Student: The target is a BON domain-containing protein from an unclassified Rhizobium, possibly just one domain of it, and the binder is a nanobody.

Target sequence: MFSSFIQSSKLVGATLVGAAESVSSAIAYGAGMEDAHIEVVEEAGTIFLEGTAPSVSVIEQAGEIARSIVGTHVCNLVRMP

Starting nanobody: QVQLQESGGGLVQAGSSLRLACAATGSDFESMSMGWYRQAPGKQRGMVAIISGGGSTFYADSVKGRFTISRDNAKNTVYLQMNSLKPEDTATYYCHAREFRPTPGGRIREHYWGQGTQVTVSS

Predicted starting complex, target first:
């Protein structure tokens, strides 16, 4: 009855409450994230990823995880150590 | 200890271009994410553009396609090229730096602000 309704995930205003925690958990459970040290903060409706990761591919994976949850309002500032 | 100095603001006519610069001292510039925020009278300070230490860029929707952020790590300087200026772009523009680095037993996470430079766009 309802599974066909979901075409894409989109977070709007009030649904960003707690979004930083959801993104943080999803990154922490992501495969290959063991050596990443990433903090997630929300500022004025934008999700920021900060910290370090061992490779560009891990940095990009963290960004993909965040975008899958909150859409295009992600600033991925993670860097290599 | 990080100090940020903006320059390049002024009064220009709509449709003109302007380039802001922000020089940073006292920092490991290459590891910092640099950005520009702006504040008009009666409004909250809002993000305009951010450039990460790795060179990735992010823009507010209102400036996409008109503004370009860049950095010159040899000069410890971030730039904002502002094209097709509109009266709505009138604001004080603030340079901003985000420092995040691990330390023994923790990490440093700090934000630094410049004093601001005025941009006024008249019709």
């Amino acid at each position: 009855m309802f599974s066909s309704f979901i075409q894409s995930s989109k977070l709007v205003g009030a649904t960003l409450v707690g979004a930083a925690e959801s993104v943080s958990s999803a990154i922490a459970y992501g495969a290959g994230m063991e050596d990443a040290h990433i903090e997630v903060v929300e500022e004025a409706g934008t999700i920021f990823l900060e910290g370090t990761a061992p490779s560009v591919s891990v940095i990009e994976q963290a960004g993909e995880i965040a975008r899958s949850i909150v859409g295009t309002h992600v600033c991925n500032l993670v860097r290599m150590p | 200890q990080v100090q940020l100095q903006e320059s390049g603001g002024g009064l220009v006519q709509a449709g003109s271009s302007l380039r802001l610069a922000c020089a940073a001292t006292g920092s490991d510039f290459e590891s910092m994410s640099m950005g520009w925020y702006r504040q008009a009278p009666g409004k909250q300070r809002g993000m305009v553009a951010i450039i990460s230490g790795g060179g990735s860029t992010f823009y507010a929707d209102s400036v996409k396609g008109r503004f370009t952020i860049s950095r010159d790590n040899a000069k410890n300087t971030v730039y904002l090229q502002m094209n097709s200026l509109k009266p709505e772009d009138t604001a004080t523009y603030y340079c901003h730096a985000r420092e995040f680095r691990p330390t023994p037993g923790g990490r440093i996470r700090e934000h630094y602000w410049g004093q601001g430079t005025q941009v006024t766009v008249s019709s």

Where is the site?

Tutor: It lies mostly on the target's strands and loops, with acidic E39, E43 and E50, hydrophobic V41, F48, C75 and L77, polar N76 and basic R79. Numbering is sequential along each chain, with no antibody scheme. All structures and binding effects here are computed predictions, not measurements. Each mutant is compared with its parent, the best design so far.

Student: What do R98M and F100I in the nanobody's CDR3 do?

Tutor: The modelled interface deteriorates sharply. In the parent, R98 forms salt bridges with target E43 and E50 and lies against F48 and L77. F100 rests on target E39, E50 and G51, with a backbone hydrogen bond to R79. Methionine cannot form salt bridges, a plausible cause, but the mutant has no reliable pose and either mutation could contribute.

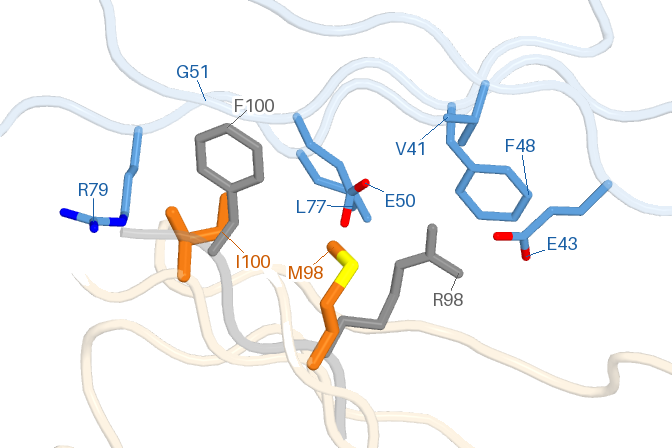
R98M and F100I overlaid on the parent's pose near target E43, F48 and E50, with old side chains gray, new ones orange and target residues blue. Here and below, any dashes link polar atoms that lie close in one sampled model; only those that persist from model to model count as bonds in the text.

Student: And F58Y in CDR2 with R98E?

Tutor: Predicted binding is much weaker, and the nanobody's placement becomes uncertain. F58 lies along target C75, N76 and L77, and tyrosine keeps its ring. R98E is more drastic, putting a negative charge where two target glutamates would probably repel it.

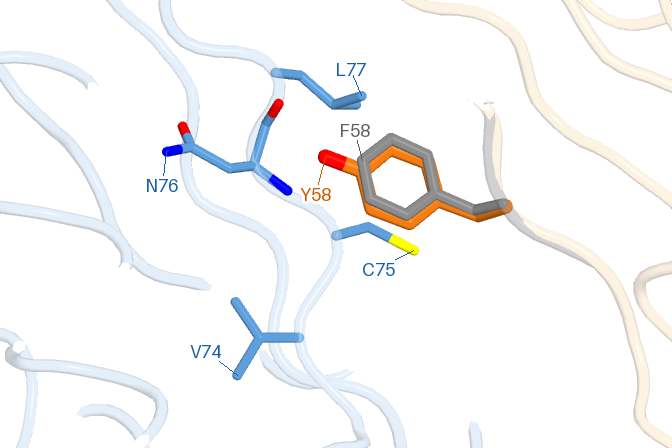
F58Y overlaid on the parent's pose beside target C75, N76 and L77.

Student: What about I50T in CDR2, with R98L and F100G?

Tutor: The predicted effect is strongly negative. Binder I50 touches target F48, and threonine offers less hydrophobic surface. Leucine removes the charge at 98, and glycine the side chain at 100. No dependable pose emerges to distinguish these losses.

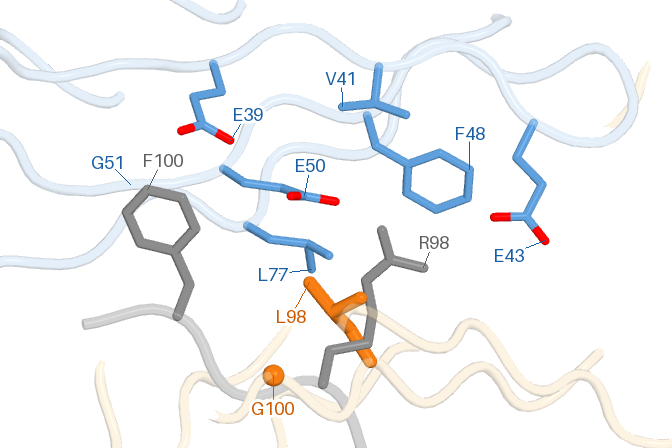
R98L and F100G near target E39, E43, F48 and E50.

Student: Suppose S33R in CDR1 is paired with I50K?

Tutor: That is expected to reduce affinity greatly. The parent's S33 and I50 meet target L77 and F48, respectively. Long, charged side chains probably suit this hydrophobic patch poorly, although the model cannot place the mutant with confidence.

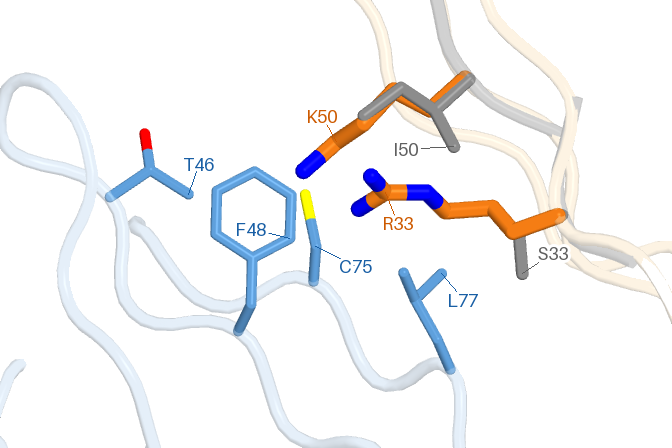
S33R and I50K overlaid on the parent's pose near target F48 and L77.

Student: How does S31D in CDR1 fare?

Tutor: Predicted binding is essentially unchanged, so the parent stays. S31 rests against target R79, while aspartate only grazes it, forming no salt bridge despite the opposite charge. Binder P102 gains contact with target T52, and R98 loses contact with L77.

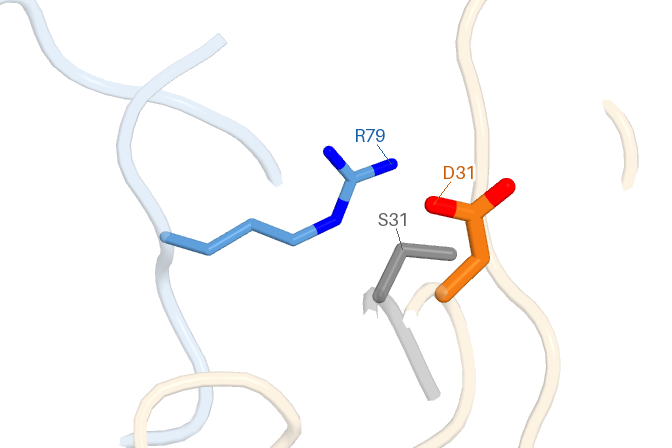
S31D beside target R79.

Student: What happens with F100W, P102D and R109N, all in CDR3?

Tutor: The modelled interface deteriorates badly, leaving no trustworthy pose. Tryptophan adds bulk at 100, and aspartate brings negative charge to a position that only brushes target R79. Asparagine cannot keep R109's salt bridge with target E39. Any of these could matter.

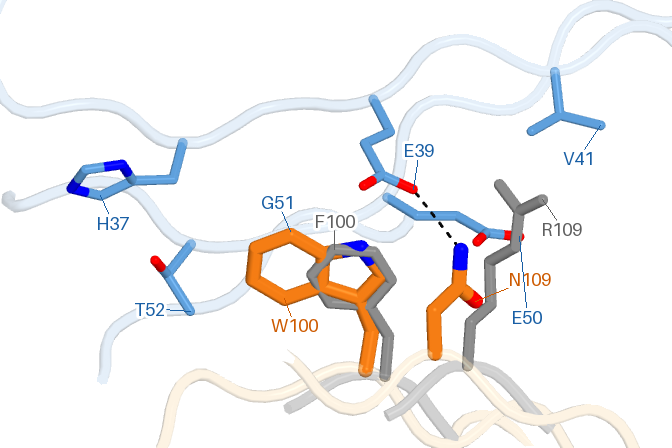
F100W and R109N near target E39, V41 and E50.

Student: And S33A with F100L?

Tutor: The modelled interface improves, making this the new parent. A33 still touches target L77. L100 keeps target E39 and E50 but gives up G51 and the backbone hydrogen bond to R79. Meanwhile, binder I50 gains contact with target C75, and R109 with V41 and E50. Smaller side chains may let their neighbours settle closer, though neither mutation can be credited alone.

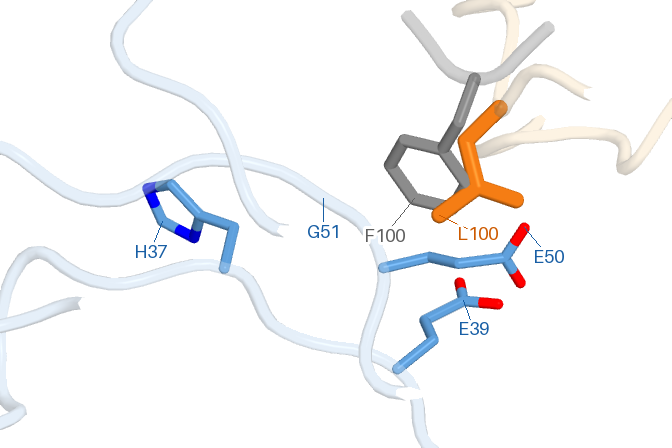
F100L near target E39, E50 and G51.

Student: What does I50G do to this parent?

Tutor: Predicted binding is far weaker, with no convincing pose. Here I50 touches target F48, C75 and L77. Glycine has no side chain to cover them, which suggests that hydrophobic bulk matters at this position.

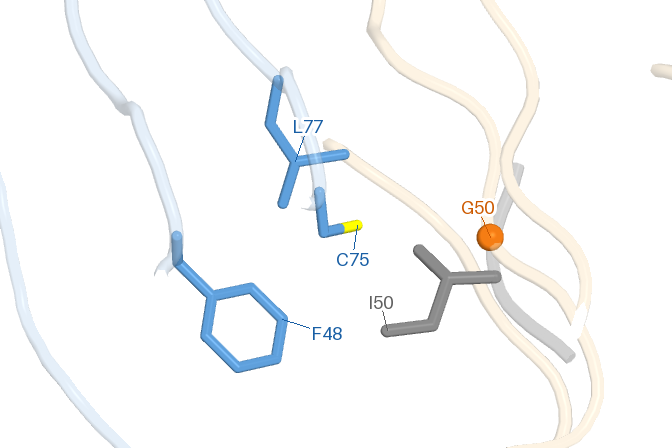
I50G facing target F48, C75 and L77.

Student: How about A33P, R98Y and L100I?

Tutor: The predicted effect is large and negative. P33 keeps target L77. Y98 keeps F48 and L77 and hydrogen bonds to E50, but both salt bridges disappear. I100 retains only target E50. The nanobody shifts, bringing its Y37 and H111 against target A44 and E43, respectively, while its S52 and F58 leave L77 and its R107 stops packing against E39. The new contacts apparently cannot compensate.

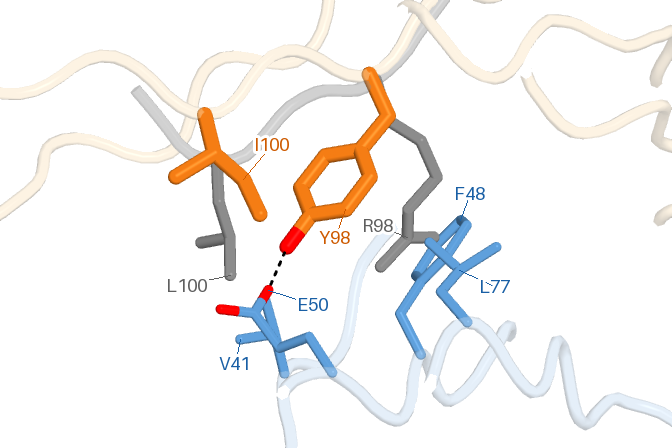
R98Y and L100I near target F48, E50 and L77, with the old binder overlaid on the new pose.

Student: What about R109K alone?

Tutor: It is expected to reduce affinity sharply, and the pose becomes unreliable. The parent's R109 forms salt bridges with target E39 and E50 and lies against V41. Lysine keeps the charge, so arginine's reach and broad guanidinium group, able to engage two carboxylates, probably matter.

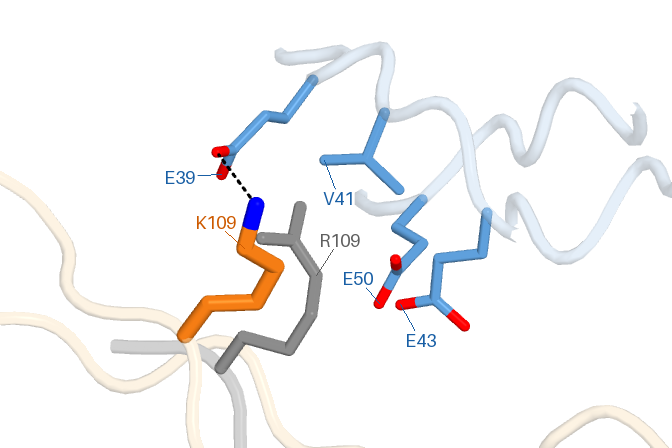
R109K near target E39, V41 and E50.

Student: And S31L with L100K?

Tutor: The modelled interface deteriorates severely. S31 only skims target R79 in this parent, while L100 rests on target E39 and E50. Lysine might seem suited to those acids, but no credible pose results, and the old contacts don't explain why.

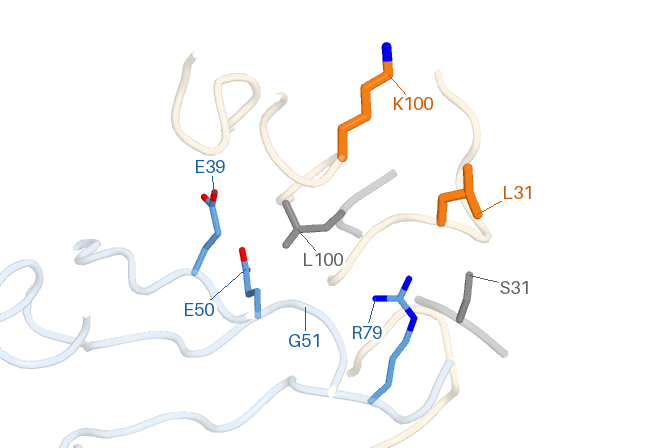
S31L and L100K near target E39, E50 and R79.

Student: What comes of S31K with R98L?

Tutor: Predicted binding is much weaker, with the placement unresolved. Lysine brings positive charge near target R79. Leucine could suit target F48 and L77 but cannot replace R98's salt bridges to E43 and E50, which may be the greater cost.

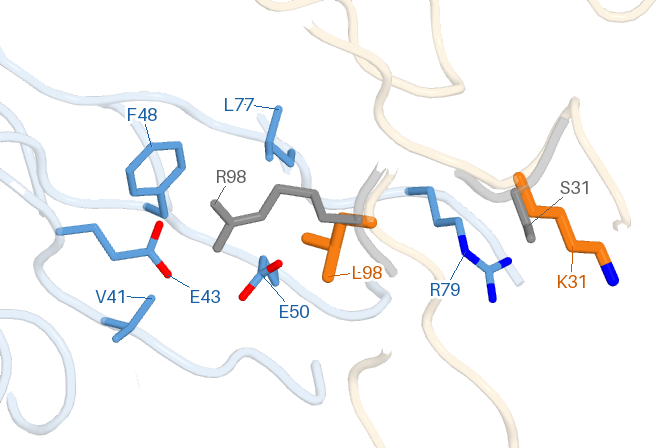
S31K and R98L overlaid on the parent's pose near target E43, E50 and R79.

Student: What does G53S in CDR2 do?

Tutor: It is expected to enhance affinity, and it is carried forward. G53 has no consistent contact, whereas serine rests against target R79. This small polar addition seems to fill unused space, and might also stiffen the loop.

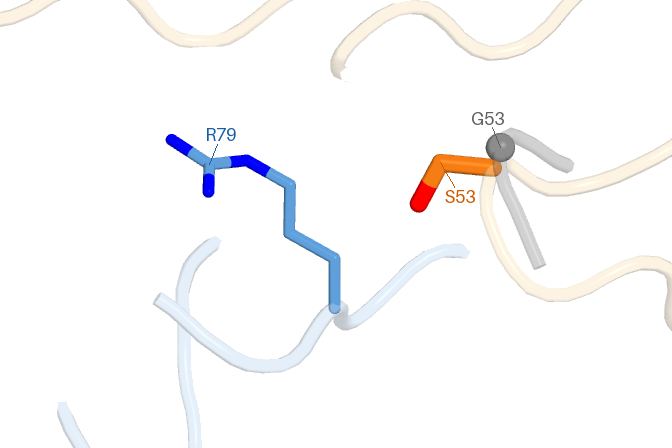
G53S beside target R79.

Student: How about G54L and F58Y in CDR2, with E99Q in CDR3?

Tutor: Predicted binding is stronger, and all three enter the parent. Y58 keeps target C75 and N76 and adds a hydrogen bond to N76's backbone, though it leaves L77. Binder I50 loses target C75. Positions 54 and 99 previously had no stable contacts. Now L54 brushes target I59, V78 and R79, and Q99 grazes E50.

The hydrogen bond may help, as may removing a negative charge near an acidic surface, but their effects aren't separated. Since F58Y is tolerated here, R98E looks the likelier problem in their earlier pairing.

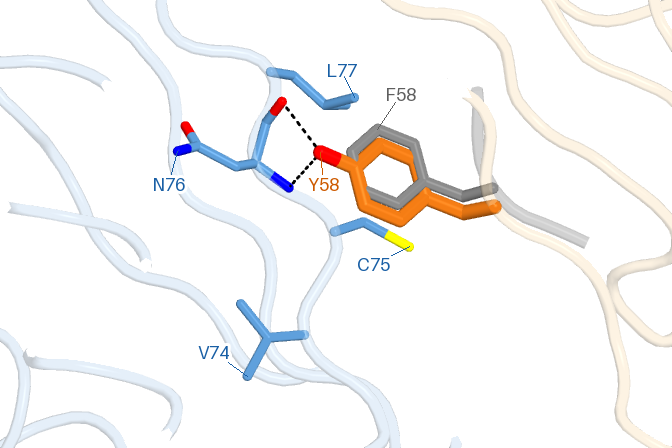
F58Y beside target C75, N76 and L77.

Student: And Y58I with R109K?

Tutor: The predicted effect is heavily negative, with no reliable pose. Isoleucine lacks the ring and hydroxyl that Y58 presents to target C75 and N76. But R109K alone is very damaging in an earlier parent, so this says little about isoleucine.

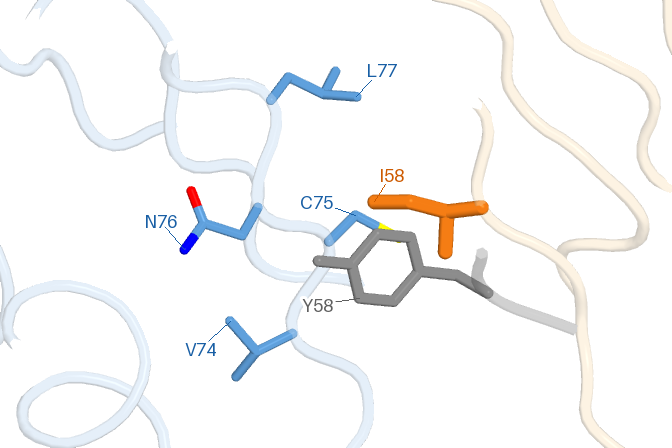
Y58I near target C75, N76 and L77.

Student: What about Y58D by itself?

Tutor: The modelled interface deteriorates drastically, and the pose is uncertain. Aspartate is short and charged, so it probably can neither cover target C75 and N76 nor reproduce tyrosine's hydrogen bond to the backbone.

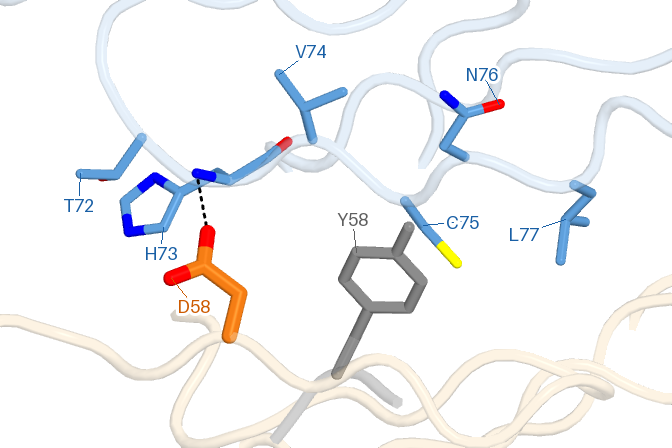
Y58D near target C75, N76 and L77.

Student: How do I50L and R98K fare together?

Tutor: Predicted binding is far weaker, and the model finds no dependable placement. Leucine reshapes the side chain facing target F48, while lysine keeps the charge facing E43 and E50 but lacks the guanidinium group. Precise shape may matter at either position or both.

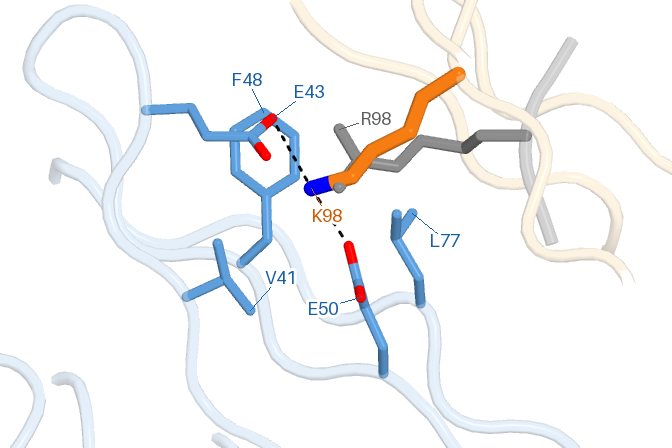
R98K near target E43, F48, E50 and L77.

Student: And R107K in CDR3?

Tutor: The predicted effect is about neutral, and the parent is retained. R107 both lies against target E39 and forms a salt bridge with it. Lysine keeps only the bridge, which appears sufficient. Unlike R109, this position engages just one glutamate.

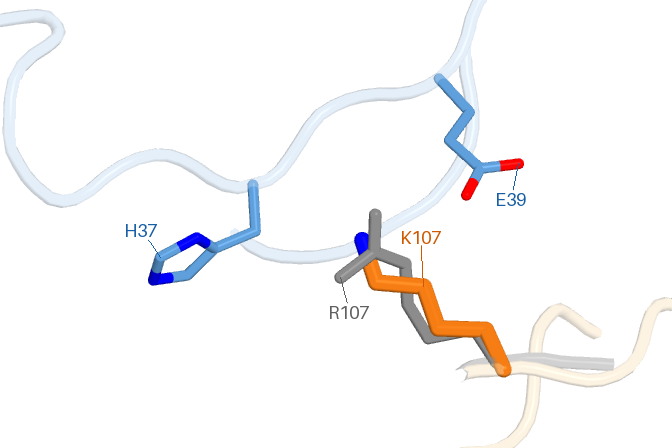
R107K beside target H37 and E39.

Student: Which design is best overall?

Tutor: The one carrying S33A, G53S, G54L, F58Y, E99Q and F100L. Its modelled interface is confident, and predicted binding is much stronger than at the start.

Final nanobody: QVQLQESGGGLVQAGSSLRLACAATGSDFESMAMGWYRQAPGKQRGMVAIISSLGSTYYADSVKGRFTISRDNAKNTVYLQMNSLKPEDTATYYCHARQLRPTPGGRIREHYWGQGTQVTVSS

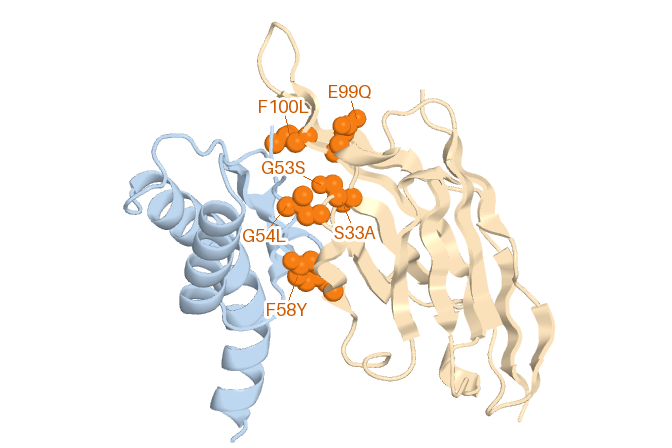
The whole final complex, with the target pale blue, the binder pale orange and side chains that differ from the start as orange spheres.

Student: So what does this target want from a binder?

Tutor: The predictions favor positive CDR3 side chains facing the target's glutamates: R98 for E43 and E50, R109 for E39 and E50, and arginine or lysine at 107 for E39. Leucine fits at 100, against the same acidic patch.

Beside that, they favor close, uncharged packing: binder I50 on target F48, small A33 and S52 on L77, and an aromatic at 58 along C75 and N76, where tyrosine adds a hydrogen bond to the target's backbone. Serine at 53 helps, though its contact with target R79 is not prominent in the final model. L54 and Q99 are supported only in combination with Y58.

The clearest things to avoid are glycine at binder position 50, aspartate at 58 and lysine at 109. Replacing R98, or putting long charged residues at 33 and 50, also goes with much weaker predicted binding, although that evidence comes only from combined mutations.